# Reading substitutions in a minibinder for a DUF2147 protein

The target, a DUF2147 domain-containing protein from Terriglobus: MKRFFLVAALVCASSSLFAQAPSDIAGTWTTQTEVQGIAVNETCHMTETADGVLGGICETSGGKFKLTGKVAGTSVNFSHPANYQQEDMTVSFFGKLDEPTSITGSVDIQPLNAGGAFAMKKVGK

The starting 64-residue minibinder: SMSKEELKKRLRVAEFMLQQINGKGGKSYEELIKSGDDGDDEQKEQFKYAYGKIKRLKKELKNQ

Predicted starting complex, target first:
Amino acid sequence: MKRFFLVAALVCASSSLFAQAPSDIAGTWTTQTEVQGIAVNETCHMTETADGVLGGICETSGGKFKLTGKVAGTSVNFSHPANYQQEDMTVSFFGKLDEPTSITGSVDIQPLNAGGAFAMKKVGK
Amino acid sequence: SMSKEELKKRLRVAEFMLQQINGKGGKSYEELIKSGDDGDDEQKEQFKYAYGKIKRLKKELKNQ
Repeated sequence: MKRFFLVAALVCASSSLFAQAPSDIAGTWTTQTEVQGIAVNETCHMTETADGVLGGICETSGGKFKLTGKVAGTSVNFSHPANYQQEDMTVSFFGKLDEPTSITGSVDIQPLNAGGAFAMKKVGK
Repeated sequence: SMSKEELKKRLRVAEFMLQQINGKGGKSYEELIKSGDDGDDEQKEQFKYAYGKIKRLKKELKNQ
């Protein structure tokens, strides 16, 4: 009695590599954030892992703040802390990569419950 | 036409934004304007605007 055993070879295509080349987010960015008609400039030194995890530091006149976030396709989302009169604030950026050197979007500041717009321009690698 | 609560929120936001421009040291308006070495003319204009807005909001709150 001969039995044929069909073994279906499952090729797990880890095709996440092919879905999108990593964006070139890593580098130095100038960020302008506008809330209530007031604009603030920062310099953000961003790093990016192969999985699109963002890190680095944003700098203002007031200090250096660690940023964390994620990029997925053209979606660039990150946050950093800030201080106001000894209160801890979180500044969150919800952005879209318009061009390789341009990100624009909205900003949210908690617990102030305030928001506005931002634009980032890449100025260095 | 703004409520007192909304005015207080706008004041806190304007003060937060001013602090991001002015930094921890709290430079005076005159110090920021004189300092060409810190000099971002746009940031000096933003400081002036934010400072004026804070003064107006404080006056409105006082008159509530």

The site lies mostly on target strands, with hydrophobic Val35, Ile38, Val40, Met89 and Ile109 alongside Tyr84 and the loop residues Gln36, Ser61 and Leu112. The binder meets it with helices 1 and 3. All structures and outcomes here are computed, not measured. Each variant is compared with the reference, the best design so far.

## Ile21→Ala + Asn22→Gly

What follows from trimming the end of helix 1?

Prediction: Affinity is essentially unchanged. Binder Ile21's backbone hydrogen bond to target Ser61 disappears, and both smaller residues only graze the target, suggesting that this bond is dispensable.

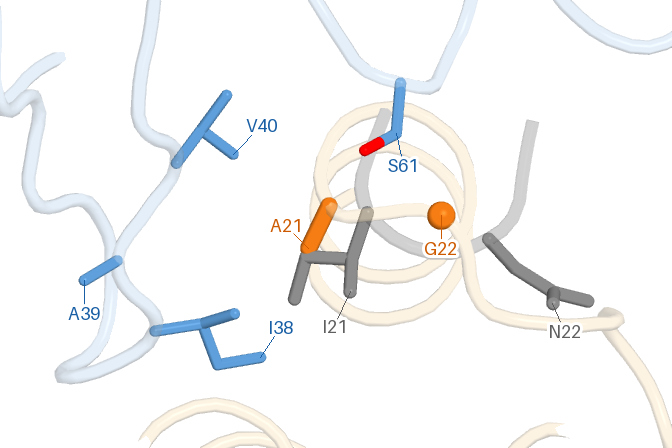
Ile21→Ala + Asn22→Gly near target Val40 and Ser61, with old side chains gray, new ones orange and target residues blue. In every panel, a dashed line is a polar contact in that particular model; only those that persist from model to model count as bonds in the text.

## Ala14→Phe + Gln46→Ala

How does enlarging helix 1's alanine while shortening helix 3's glutamine fare?

Prediction: The pair is computed to be unfavorable. Binder Phe14 settles against target Gln36 and Ile38, but Ala46 gives up glutamine's packing and hydrogen bond to the target's Ala39 backbone. Either substitution could be responsible.

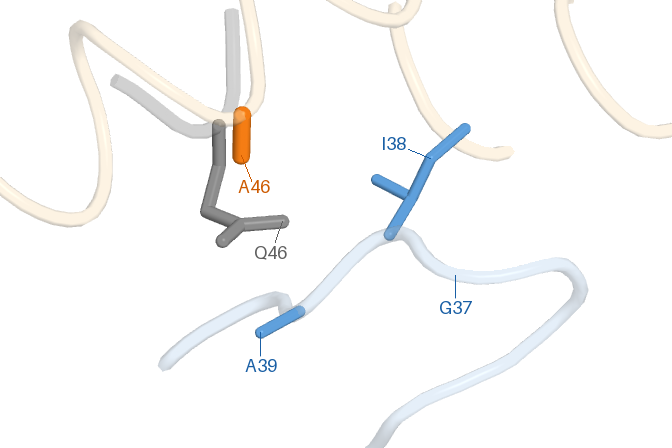
Gln46→Ala beside target Ile38 and Ala39.

## Lys9→Ile + Ala14→Ile

What do two isoleucines do in helix 1?

Prediction: Affinity decreases sharply. Binder Ile14 reaches target Ile38, but Ile9 cannot reproduce lysine's hydrogen bond to the target's Asn113 backbone. Binder Arg10 also loses its backbone bond to target Gln36, so this stretch may be less well anchored.

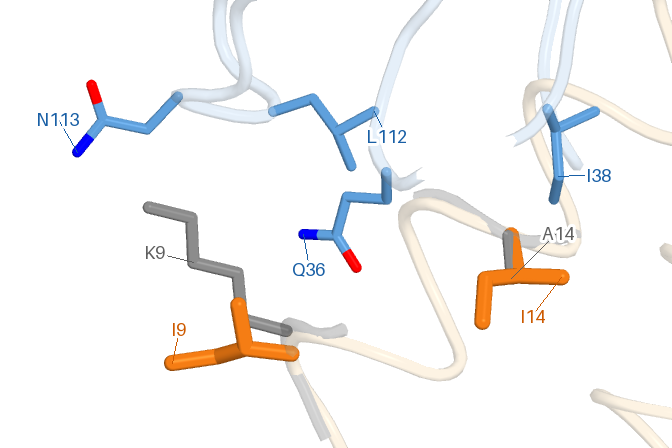
Lys9→Ile + Ala14→Ile near target Gln36, Ile38 and Asn113.

## Gln19→Phe + Tyr49→Val

What if helix 1 gains a ring and helix 3 loses one?

Prediction: The variant comes out ahead and becomes the reference, carrying both substitutions forward. Binder Phe19 trades a hydrogen bond to target Asn83's backbone for packing against Asn83 and Tyr84, plausibly a good aromatic match. Val49 largely withdraws from target Gly37 and Ile38, while binder Lys53 now rests on Ile38. Neither substitution is tested alone.

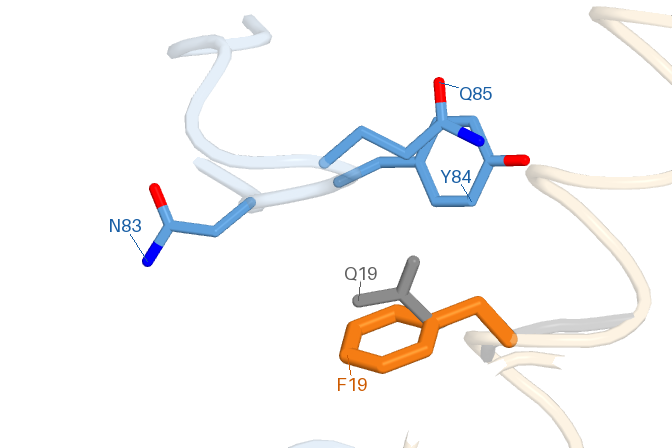
Gln19→Phe beside target Asn83 and Tyr84.

## Gln43→Glu + Lys53→Leu

How does a more negative helix 3 compare?

Prediction: It comes out level. Binder position 43 loses its hydrogen bond to target Ser61, and position 53 loses its bond to target Gln36's backbone and its packing on Gly37 and Ile38. These contacts appear optional.

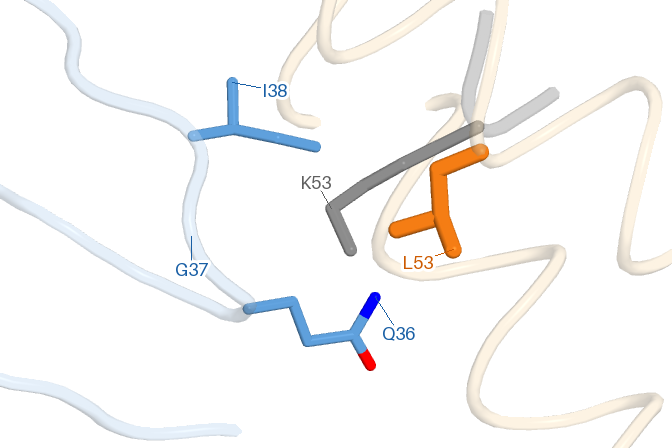
Lys53→Leu near target Gln36, Gly37 and Ile38.

## Arg10→Asn + Glu42→Gly

What comes of removing a charge from each contacting helix?

Prediction: Affinity holds steady. Binder Asn10 keeps the contacts with target Gln36, including a hydrogen bond made through the binder backbone. Gly42 drops glutamate's bonds to target Gln32 and Asn41, although binder Gln43 picks up Asn41.

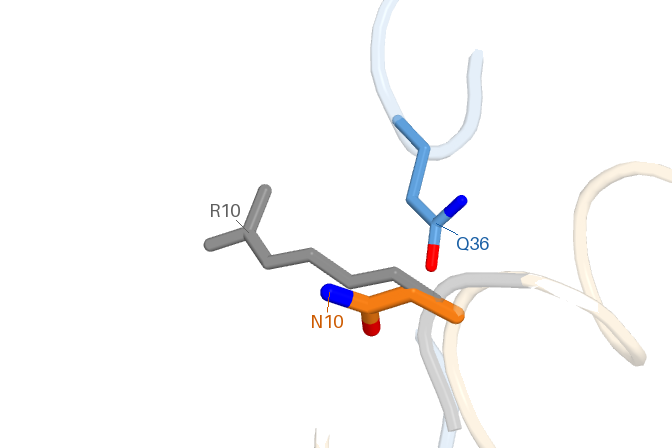
Arg10→Asn beside target Gln36.

## Lys9→Arg + Leu18→Phe

How do two larger helix 1 side chains fare?

Prediction: The pair is computed to be neutral. Binder Arg9, a donor like lysine, retains the hydrogen bond to target Asn113's backbone and adds Leu112's. Neither residue at binder position 18 consistently touches the target.

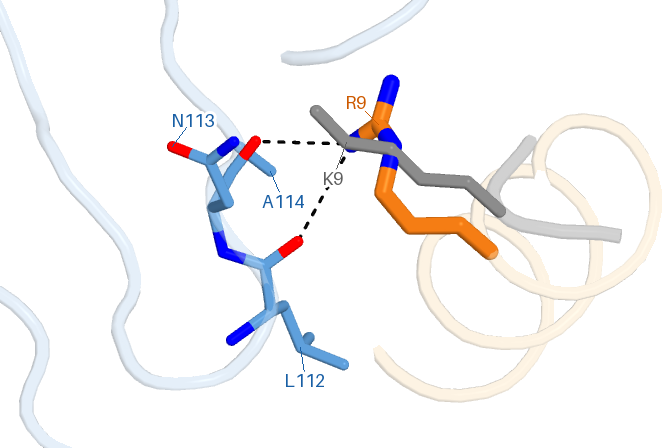
Lys9→Arg near target Leu112 and Asn113.

## Arg10→Glu + Ala14→Pro

What happens with a charge reversal and a proline in helix 1?

Prediction: Affinity decreases. Binder Glu10 loses arginine's hold on target Gln36, and binder Lys9 loses its bond to target Asn113. Pro14, like alanine, only skims the target, but lacks a backbone NH and may distort the helix.

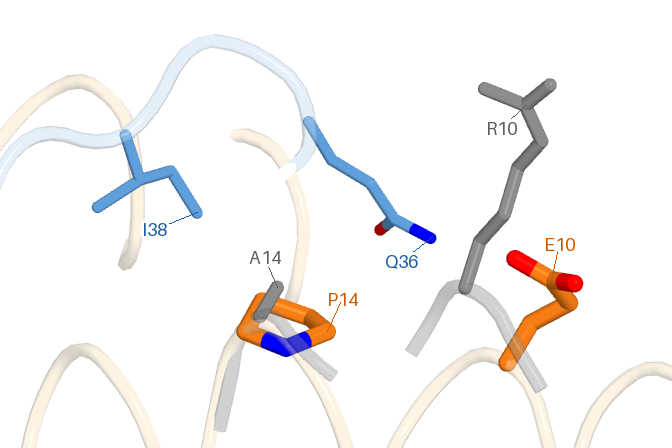
Arg10→Glu + Ala14→Pro near target Gln36 and Ile38.

## Lys24→Thr + Glu42→Arg

What does shortening a loop residue and reversing a helix 3 charge do?

Prediction: Affinity stays about the same. Binder Lys24 only brushed target Ser61 and Gly62, so Thr24 has little to lose. Arg42 forfeits the bonds to target Gln32 and Asn41, which again seem dispensable.

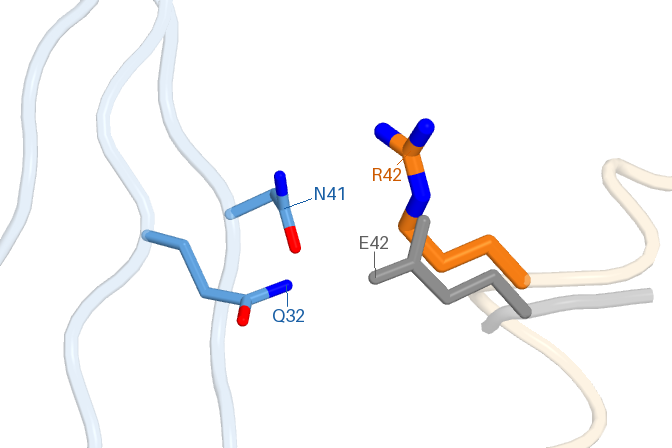
Glu42→Arg near target Gln32 and Asn41.

## Asn22→Pro + Gln46→Met

How does replacing two amides with nonpolar residues turn out?

Prediction: The variant comes out behind. Binder Pro22 presses against target Ser61 but may strain the end of helix 1. Met46 lies against target Val40 and Asn41 without glutamine's bond to Ala39, a loss shared with the earlier alanine.

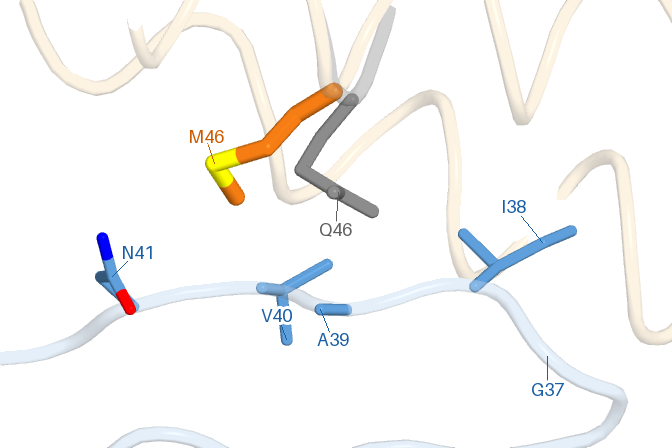
Gln46→Met near target Ala39, Val40 and Asn41.

## Glu15→Ile + Ala50→Tyr

What follows from adding hydrophobic character to both contacting helices?

Prediction: The pair is computed to be strongly unfavorable. Binder Ile15 still touches target Tyr84 but cannot hydrogen-bond to it. Tyr50 keeps alanine's contact with target Ile38 and bonds to Ala39's backbone, while binder residues 42, 43 and 46 lose contacts. The ring may crowd helix 3.

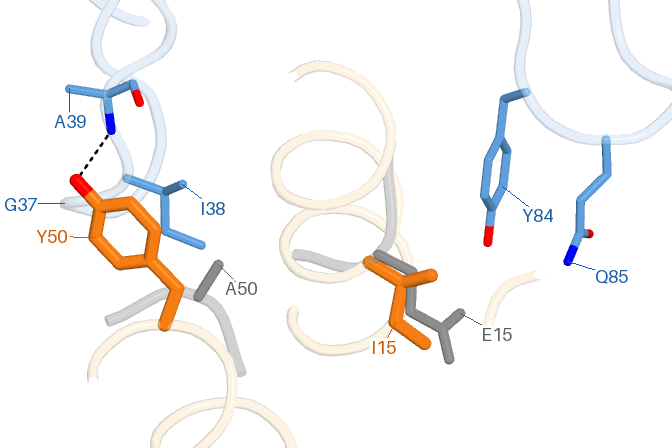
Glu15→Ile + Ala50→Tyr near target Ile38, Ala39 and Tyr84.

## Met17→Asp + Gln20→Trp

How does helix 1 respond to an acid and a large ring?

Prediction: Affinity decreases sharply, and the placement of the binder is too uncertain to assign contacts. In the reference, binder Met17 covers target Val35, Ile38 and Val40, and Gln20 also touches Val40. Aspartate would put charge against hydrophobic surface, and tryptophan may not fit.

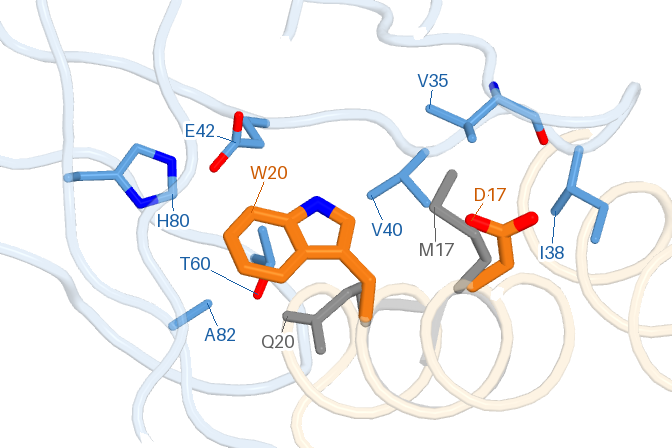
Met17→Asp + Gln20→Trp laid onto the reference pose, near target Val35, Ile38, Val40 and Thr60.

## Val13→Thr + Gly36→Ile

What do a hydroxyl in helix 1 and an isoleucine in helix 2 bring?

Prediction: Affinity increases, and both substitutions pass into the new reference. Binder Thr13 sits against target Gln36 and Ala114 as valine did, and binder position 36 has no lasting target contact either way. The contacts do not explain the gain, though replacing glycine might steady helix 2.

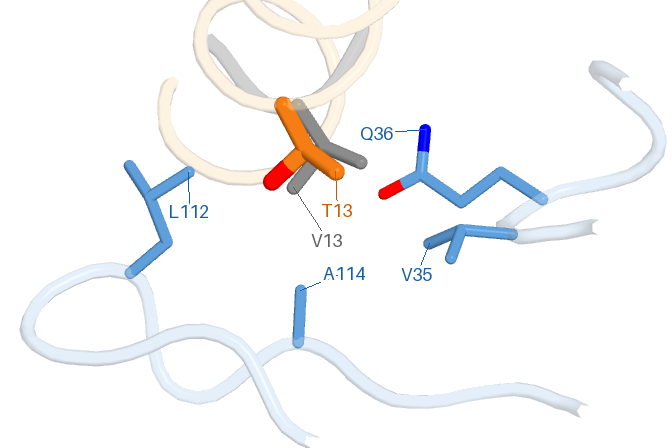
Val13→Thr near target Gln36, Leu112 and Ala114.

## Glu15→Asp + Gln20→Ala

What is the effect of shortening two polar residues in helix 1?

Prediction: The pair is computed to be unfavorable. Binder Asp15 gains a hydrogen bond to target Tyr84, but binder Phe19 leaves that ring. Ala20 moves from glutamine's contacts with target Val40, Thr60 and Ser61 to Tyr84, suggesting that the helix sits differently.

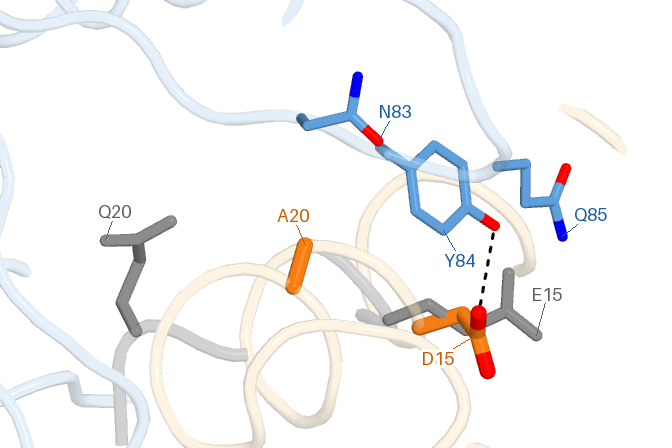
Glu15→Asp + Gln20→Ala near target Asn83 and Tyr84, with the old binder laid onto the new pose.

## Thr13→Gln + Gln43→Lys

How do longer polar residues in helices 1 and 3 compare?

Prediction: They come out even. Binder Gln13 adds hydrogen bonds to target Gln36 and the Leu112 and Asn113 backbones, while Lys43 bonds to target Ser61. These new bonds may merely replace bonds to water.

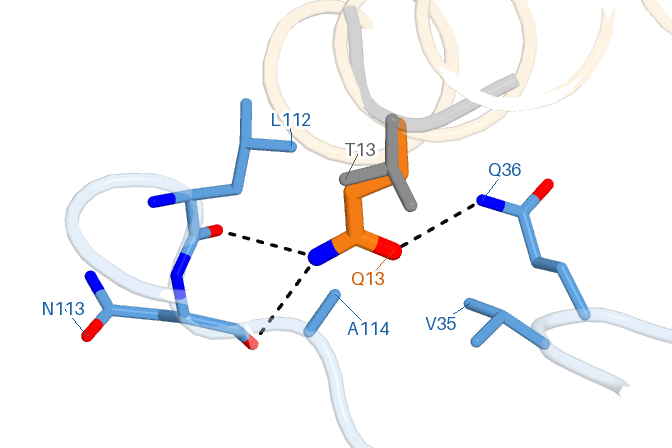
Thr13→Gln near target Gln36, Leu112 and Asn113.

## Arg10→Tyr + Val49→Ala

What if helix 1 takes a tyrosine and helix 3 an alanine?

Prediction: The variant comes out far behind. Binder Tyr10 preserves the contacts with target Gln36. Ala49 loses valine's faint touch on target Gly37, and binder Lys53 also leaves Gly37. These small changes do not explain so large a drop.

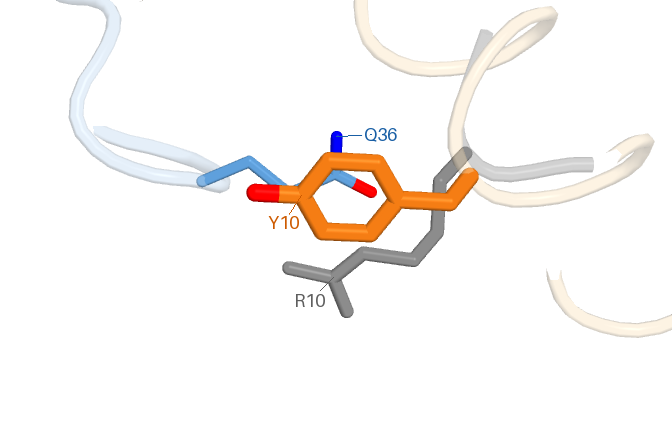
Arg10→Tyr beside target Gln36.

## Glu15→Asp + Met17→Phe

How does helix 1 fare with a shorter acid and a new ring?

Prediction: Affinity decreases steeply. Binder Asp15 again bonds to target Tyr84, and Phe17 extends methionine's contacts to target Thr33 and Ile109. The drop exceeds that of the other Asp15 variant, hinting that a rigid ring fits less well than flexible methionine.

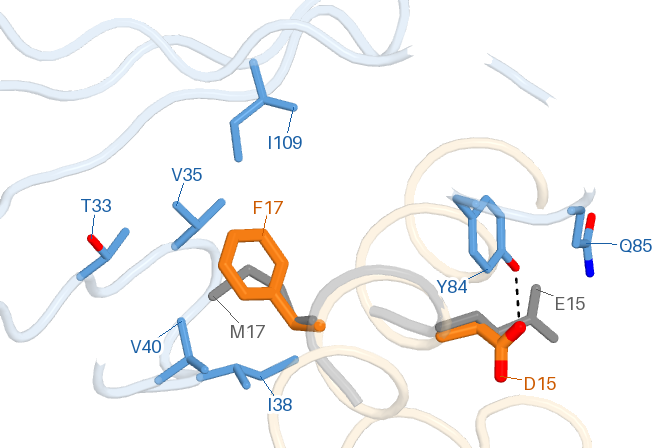
Glu15→Asp + Met17→Phe near target Val35, Ile38, Val40, Tyr84 and Ile109.

## Asn22→Tyr + Glu42→Leu

What comes of a ring ending helix 1 and a leucine in helix 3?

Prediction: The pair is computed to be neutral. Binder Tyr22, like asparagine, only grazes target Ser61. Leu42 gives up the bonds to target Gln32 and Asn41, as glycine and arginine did.

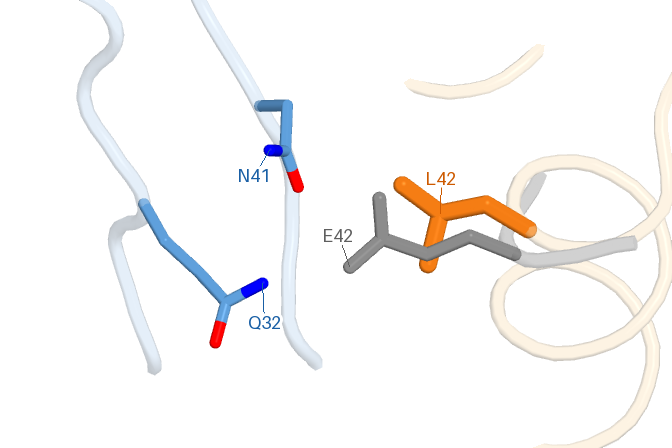
Glu42→Leu near target Gln32 and Asn41.

## What this target wants from a binder

The best design carries Val13→Thr + Gln19→Phe + Gly36→Ile + Tyr49→Val, has a confidently modelled interface and comes out ahead of the start in the prediction: SMSKEELKKRLRTAEFMLFQINGKGGKSYEELIKSIDDGDDEQKEQFKVAYGKIKRLKKELKNQ

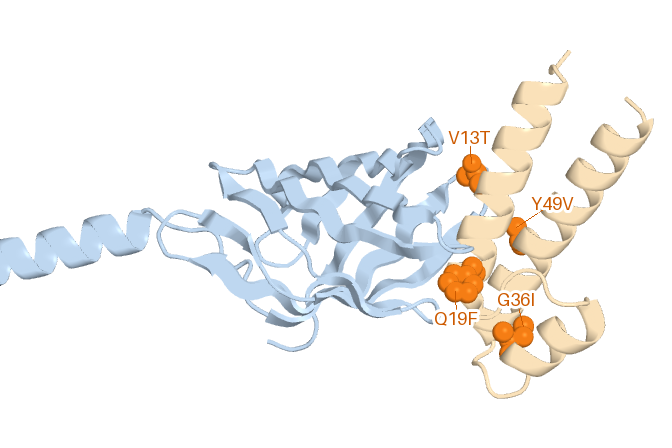
The final complex, with the target pale blue, the binder pale orange and side chains that differ from the start as orange spheres.

The predictions favor a hydrophobic center on helix 1. Binder Met17 covers target Val35, Ile38 and Val40, and Phe19 lies against target Tyr84. Binder Phe16, never substituted, touches target Ala82, Tyr84, Met89, Ile109 and Leu112.

Around this center, they favor a long hydrogen-bond donor, lysine or arginine, at binder position 9 for target Asn113, and threonine or glutamine at 13. They also favor keeping binder Glu15 by target Tyr84, Gln20 by Thr60, Gln46 by Ala39 and Asn41, and small Ala50 over Ile38, with valine at binder position 49. Positions 42 and 43 tolerate varied side chains.

Variants that replace Ala14, put aspartate or phenylalanine at 17, or introduce proline into helix 1 all come out behind in the prediction, so these are best avoided. Because every variant pairs two substitutions, these preferences remain inferences, and added contacts alone are a poor guide to predicted affinity.